# Shaping a minibinder against a 2Fe-2S ferredoxin

The binder covers a surface of loops and strands on a 2Fe-2S ferredoxin from Alphaproteobacteria. It is a helical minibinder of 73 residues.

Target sequence: METRLQDGRAEKGAVKRNPLPAPGTPLCALDEIDDPGAKGLTLGTAASHLDIFLVRKDGAVYAYLNLCPHAATRLDNWPDRFLTQDERHILCGNHAALFRIEDGFCTSGPCAGKSLERVPVEVRDGVVRIAENSPERG

Starting binder sequence: PSPEEELFFRMKERFAELRIENGELSPEDEELMREANRYLRPDDEENESEERRARREAVEAEVEEWLRRIEAR

Structure prediction before any mutation:
Amino acid sequence: METRLQDGRAEKGAVKRNPLPAPGTPLCALDEIDDPGAKGLTLGTAASHLDIFLVRKDGAVYAYLNLCPHAATRLDNWPDRFLTQDERHILCGNHAALFRIEDGFCTSGPCAGKSLERVPVEVRDGVVRIAENSPERG
Amino acid sequence: PSPEEELFFRMKERFAELRIENGELSPEDEELMREANRYLRPDDEENESEERRARREAVEAEVEEWLRRIEAR
């Protein structure tokens, strides 16, 4: 038996331009990101690339598409500059929007109430990797 | 960080604060934000024409004056 999967998969809430790399794909060493700090990455090929960024804070790493939900633009005007000066918020440099680091929710700006698209990641053996985002039934 | 980078981010953080306090930004502030986006960029100086430099410097001065006005309160 054959009970259908009861714990629903998390709904996919955002449109992606290109697919993420496979789960397990290494992104960078954890030590490449200051705590707190941020690092932008371009994944894939020139013809099929995907821009993301990582934020490290208090020992955790969060990852998001480098795509502002207001206008489909990058957040960083200067490389790797994704955080406010006090390092408490993610800042979109184009529209002066503020986002919470821990979940990407926009608290100020033209996209207030929307969120950055999360990229599932994990830290394993000191390396940040793409994680699986869709657990199946138990 | 360069003086232009610091100026850019100070301005953007103040825009975020004003939006929280006042709702929308004024049309003049939105225009200044767009001009800053266009002219205050990393590594522009290496291949920058004199015309582009003059515009960038004017935008820098306008942002500095704007910050001075806002931060004097």

All structures and effects on binding are computational judgements of a predicted interface, not measurements. Every change is made to the binder, and residues numbered above 73 belong to the target.

## 1. Positions 12 and 19

Problem: What follows from changing lysine 12 to methionine and arginine 19 to tyrosine in the starting design's first helix?

Solution: The modelled interaction gets stronger, making this variant the current lead. The old side chains hydrogen-bond to the target's backbone, whereas Met12 lies along Gly93 to Ala96 and Tyr19 covers Ala96, Gly109 and Pro110. Nonpolar contact may suit this surface better, though the pair shares the credit.

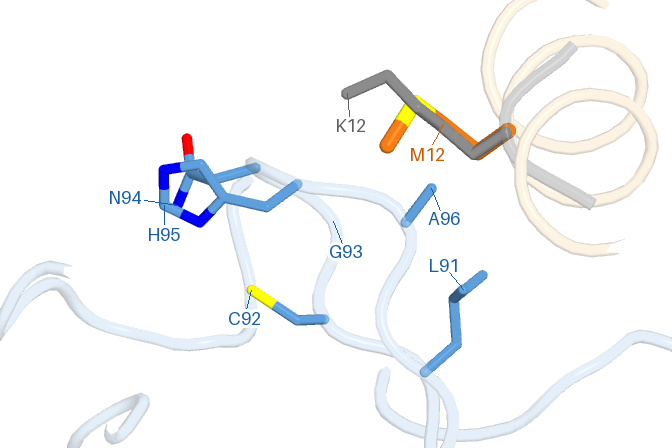
Lysine 12 to methionine beside target Leu91 to Ala96, with the old side chain gray, the new one orange and target residues blue. Throughout, dashed lines are the polar contacts of just the one model drawn; the discussion ignores those that don't recur across predictions.

## 2. Position 13

Problem: How does shortening glutamate 13 to aspartate in the first helix fare?

Solution: It is predicted to be advantageous and is carried forward. Asp13 gives up contact with target Thr84, keeps the hydrogen bond to the Gln85 backbone and also bonds to that residue's side chain. The shorter acid probably fits the spacing better.

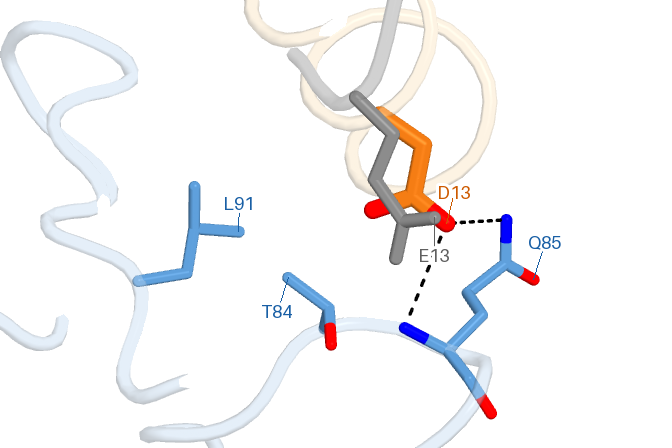
Glutamate 13 to aspartate near target Thr84, Gln85 and Leu91.

## 3. Positions 2 and 19

Problem: What about serine 2 to tyrosine in the opening loop, with tyrosine 19 to threonine?

Solution: The pair is expected to reduce affinity and is dropped. Position 2 only grazes target Trp78 either way, while Thr19 loses the ring's close fit against Gly109 and Pro110, the likelier cause.

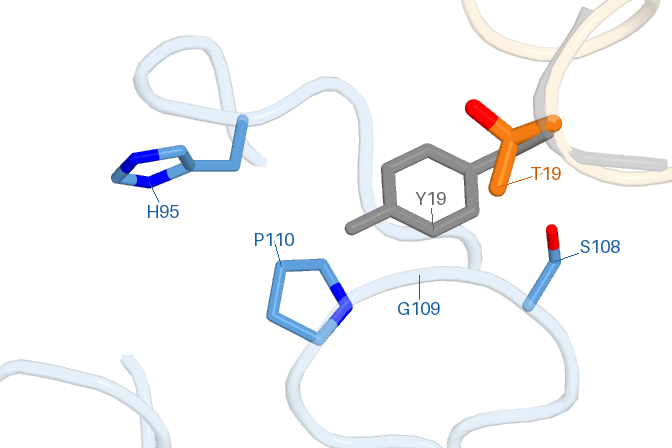
Tyrosine 19 to threonine near target Ser108, Gly109 and Pro110.

## 4. Position 12

Problem: What happens on returning methionine 12 to lysine?

Solution: The modelled interaction gets weaker, so methionine stays. Lysine regains its hydrogen bond to the target's Gly93 backbone but leaves Ala96, and binder Asn37 loses its bonds to Asn77 and Gly93. An uncharged chain appears to suit this spot better.

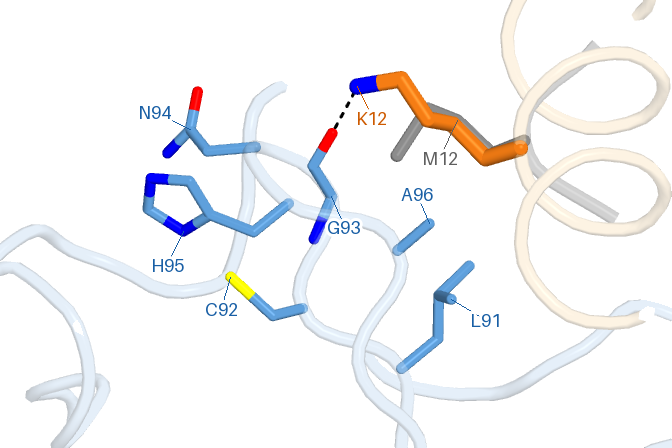
Methionine 12 to lysine beside target Leu91 to Ala96.

## 5. Positions 8 and 9

Problem: How does the first helix take phenylalanine 8 to histidine and phenylalanine 9 to tyrosine?

Solution: The pair is predicted to be tolerated, without displacing the current lead. Both new rings stay against target Trp78 and hydrogen-bond to Asn77, perhaps offsetting lost contact with Gly93 and Gln85.

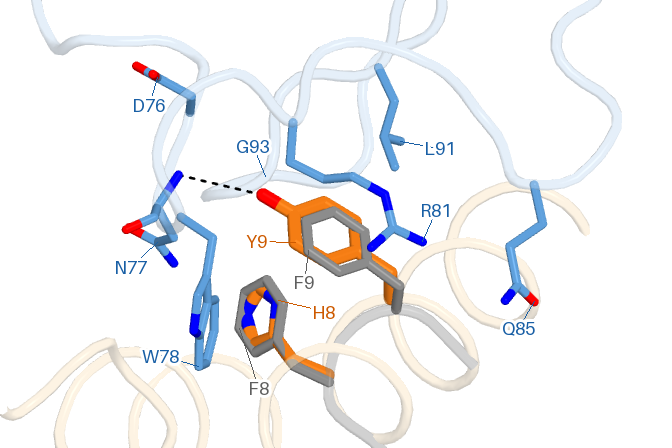
Phenylalanine 8 to histidine and phenylalanine 9 to tyrosine near target Asn77, Trp78 and Arg81.

## 6. Positions 5 and 9

Problem: What comes of glutamate 5 to asparagine and phenylalanine 9 to leucine, both in the first helix?

Solution: The variant is predicted to be severely damaging and is discarded. In the current lead, Glu5 forms a salt bridge with target Arg81, and Phe9 touches Trp78, Arg81, Gln85 and Leu91. Losing the charge may matter, but the variant cannot be placed reliably on the target, so its contacts are unknown.

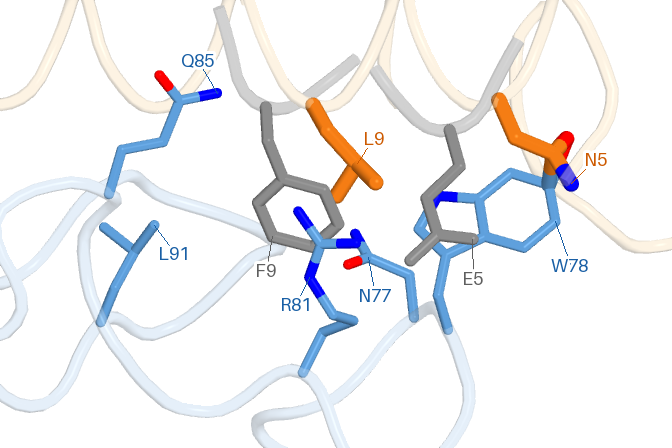
Glutamate 5 to asparagine and phenylalanine 9 to leucine with target Trp78, Arg81 and Leu91.

## 7. Position 12

Problem: What does changing methionine 12 to glycine do?

Solution: It is expected to reduce affinity sharply, and methionine is kept. Glycine has no side chain to rest against target Gly93 and Ala96, and binder Glu4 and Leu40 lose their hold on Trp78. Glycine may also loosen the helix.

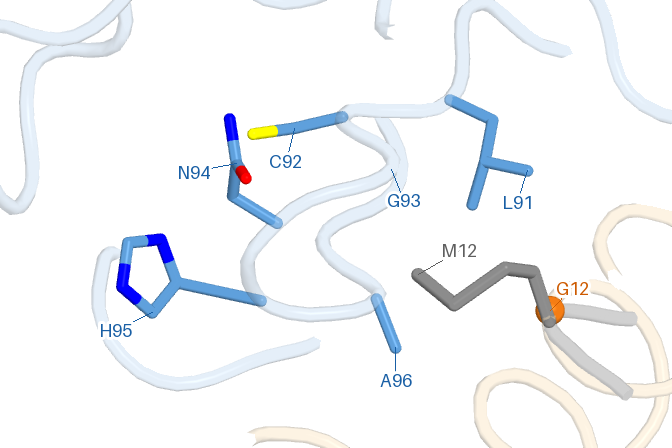
Methionine 12 to glycine beside target Leu91 to Ala96.

## 8. Position 8

Problem: How does phenylalanine 8 to methionine compare with the current lead?

Solution: The modelled interaction gets much weaker, so Phe8 remains. Its ring sits against target Trp78 and Gly93, whereas methionine only brushes Asn77 and Trp78. Since the histidine-containing variant is tolerated, a flat aromatic ring seems to be what counts.

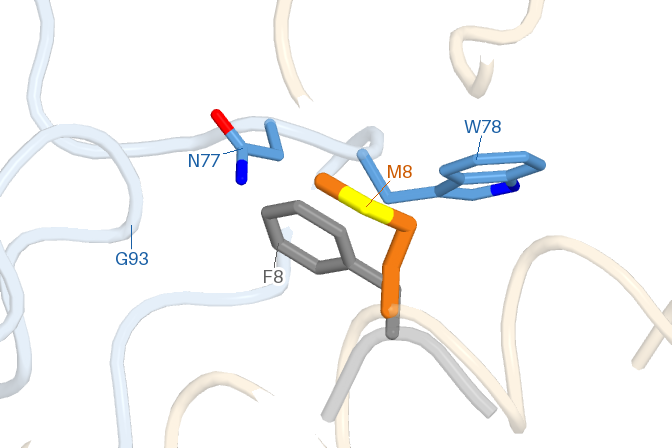
Phenylalanine 8 to methionine near target Asn77, Trp78 and Gly93.

## 9. Positions 5 and 40

Problem: What if glutamate 5 to phenylalanine is combined with a loop change, leucine 40 to tyrosine?

Solution: The combination is predicted to be highly damaging and is set aside. Phe5 still touches target Trp78 and Arg81 but cannot form the salt bridge. Trp78 also loses its hydrogen bond with the backbone at position 40 and its contacts with binder Glu4 and Phe8. Either change could be responsible.

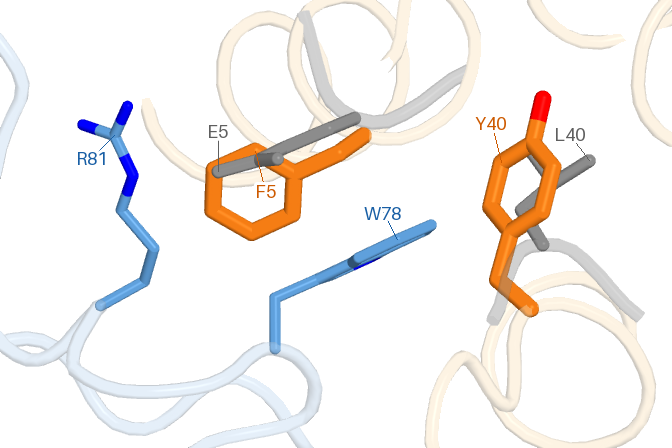
Glutamate 5 to phenylalanine and leucine 40 to tyrosine with target Trp78 and Arg81.

## 10. Position 4

Problem: What is the effect of glutamate 4 to isoleucine, early in the first helix?

Solution: Predicted affinity is essentially unchanged, and the current lead stands. Both side chains lean on target Trp78, suggesting that this contact needs no charge.

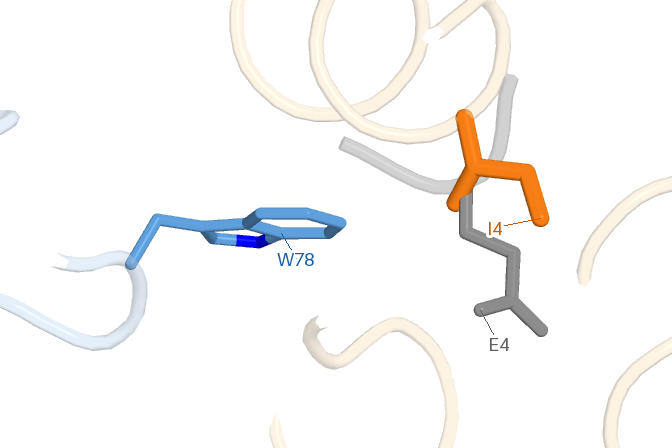
Glutamate 4 to isoleucine beside target Trp78.

## 11. Positions 16 and 40

Problem: How do alanine 16 to methionine, in the first helix, and leucine 40 to isoleucine fare together?

Solution: They are expected to reduce affinity, and neither is kept. Met16 reaches target Thr84 as well as Leu98, but hydrogen bonds are lost between Asp13 and the Gln85 backbone and between the position 40 backbone and Trp78. Crowding at 16 or branching at 40 could be shifting the fit.

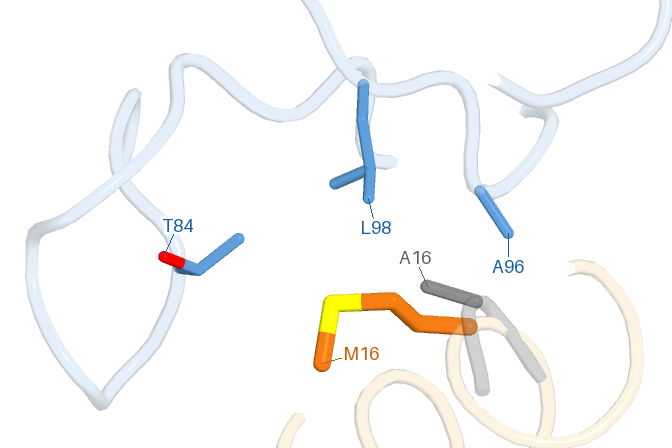
Alanine 16 to methionine near target Thr84, Ala96 and Leu98.

## 12. Positions 4 and 9

Problem: What follows from glutamate 4 to methionine with phenylalanine 9 to methionine?

Solution: The pair is expected to enhance affinity and gives the new current lead. Met4 stays on target Trp78, while Met9 retains only Arg81 among the ring's partners. Nearby, binder Phe8 trades Gly93 for Asn77, and Asp13 gains Thr84. These contacts do not clearly explain the gain, and neither change can be credited alone.

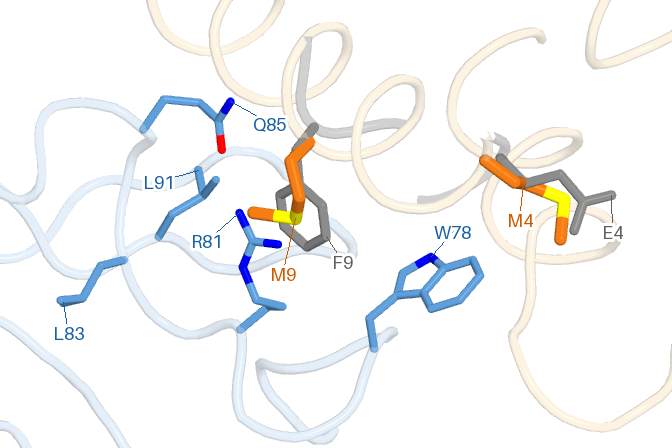
Glutamate 4 to methionine and phenylalanine 9 to methionine near target Trp78, Arg81 and Leu91.

## 13. Positions 14 and 20

Problem: What about arginine 14 to alanine and isoleucine 20 to valine in the first helix?

Solution: The variant is predicted to be tolerated but is not adopted. Position 14 has no lasting contact with the target in either form. Val20 only skims Leu98 and Ser108, where isoleucine rests against Leu98, so that contact seems to contribute little.

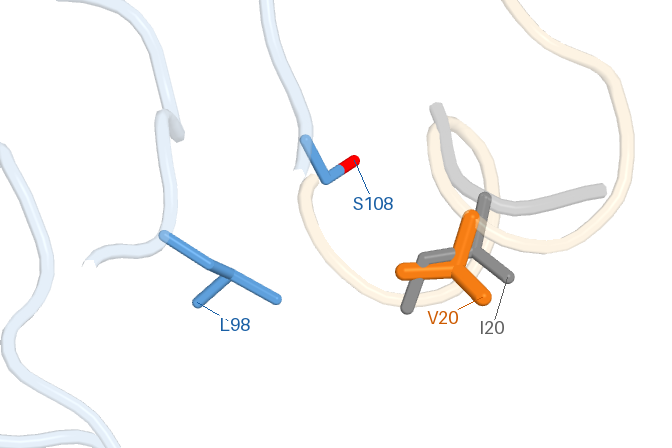
Isoleucine 20 to valine near target Leu98 and Ser108.

## 14. Positions 16 and 19

Problem: What happens with alanine 16 to valine and tyrosine 19 to leucine?

Solution: The modelled interaction gets far weaker, and the current lead holds. Val16 still meets target Leu98, but Leu19 contacts Ala96 in place of Gly109 and Pro110, and Asp13 loses its bond to the Gln85 backbone. The missing ring and the added bulk at 16 are both plausible causes.

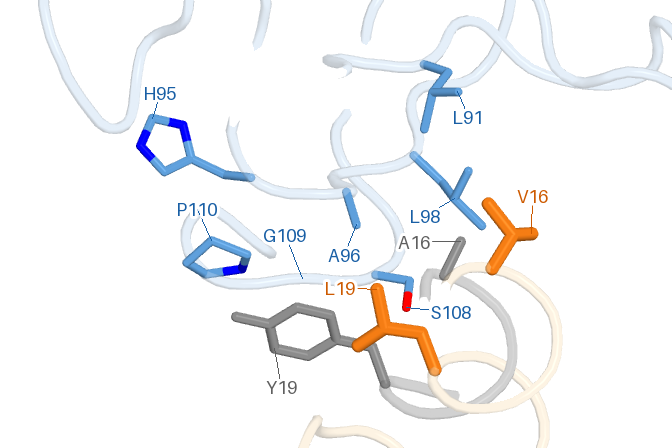
Alanine 16 to valine and tyrosine 19 to leucine near target Ala96, Leu98, Gly109 and Pro110.

## 15. Positions 5 and 13

Problem: How does glutamate 5 to isoleucine fare alongside aspartate 13 to glutamine?

Solution: The pair is expected to reduce affinity greatly and is dropped. Ile5 stays against target Trp78 and Arg81 without the salt bridge. Gln13 hydrogen-bonds to Gln85 and Asp86 but no longer nestles against Thr84 and Gln85. The lost charge pairing is a likely contributor, though it is not isolated here.

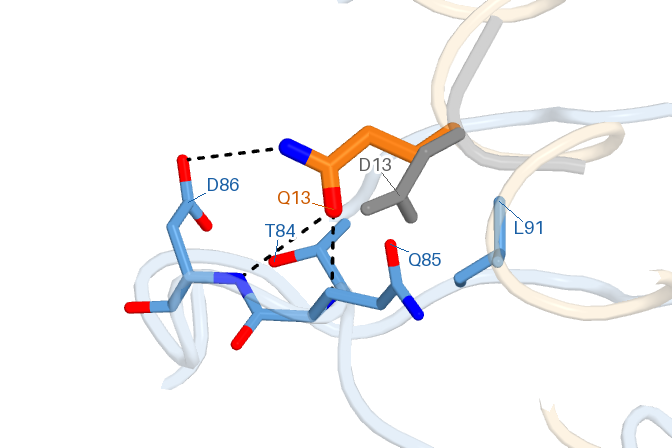
Aspartate 13 to glutamine near target Thr84, Gln85 and Asp86.

## 16. Position 20

Problem: What does isoleucine 20 to valine do by itself?

Solution: The modelled interaction stays about as strong, and isoleucine is retained. Valine again makes only glancing contact with target Leu98 and Ser108, supporting the idea that this position can spare a methyl group.

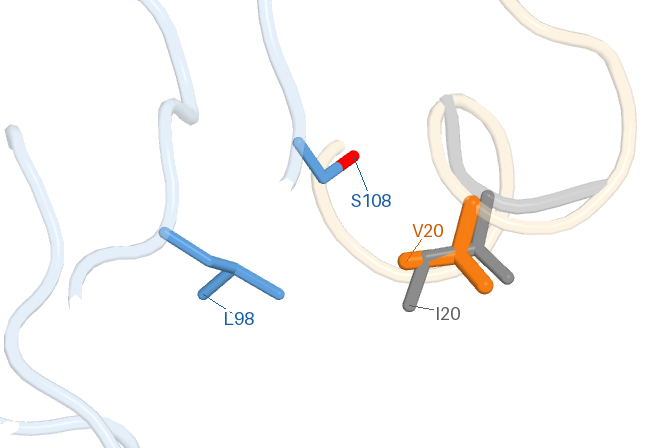
Isoleucine 20 to valine beside target Leu98 and Ser108.

## What the target wants from a binder

The best design overall is variant 12: PSPMEELFMRMMDRFAELYIENGELSPEDEELMREANRYLRPDDEENESEERRARREAVEAEVEEWLRRIEAR

It carries glutamate 4 to methionine, phenylalanine 9 to methionine, lysine 12 to methionine, glutamate 13 to aspartate and arginine 19 to tyrosine. Its interface is confidently modelled, and its predicted interaction is far stronger than the starting design's.

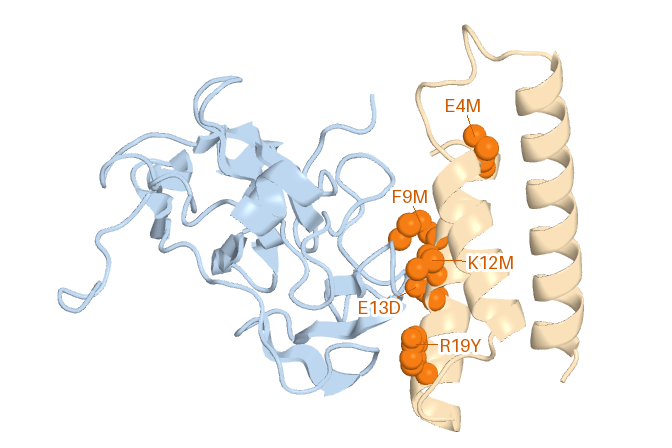
The final complex, with the target pale blue, the binder pale orange and side chains that differ from the start as orange spheres.

The predictions favor an interface carried by the binder's first helix. The clearest evidence, from single changes, supports an aromatic ring at 8 against target Trp78, methionine at 12 over Gly93 and Ala96, and a short aspartate at 13 bonding to Gln85. Paired changes suggest keeping glutamate at 5 opposite Arg81, a small residue at 16 against Leu98, and tyrosine at 19 over Gly109 and Pro110. Positions 4, 14 and 20 appear more permissive, and position 9 need not be aromatic.

Support comes from the binder's second helix, where Met33 touches target His95 and Asn37 bonds to Asn77 and Gly93, and from the loop, where Pro42 and the Leu40 backbone meet Trp78.

The predictions argue against lysine or glycine at 12 and against removing the ring at 8. With less certainty, they also disfavor losing the charge at 5 or the ring at 19, enlarging 16, and replacing Leu40.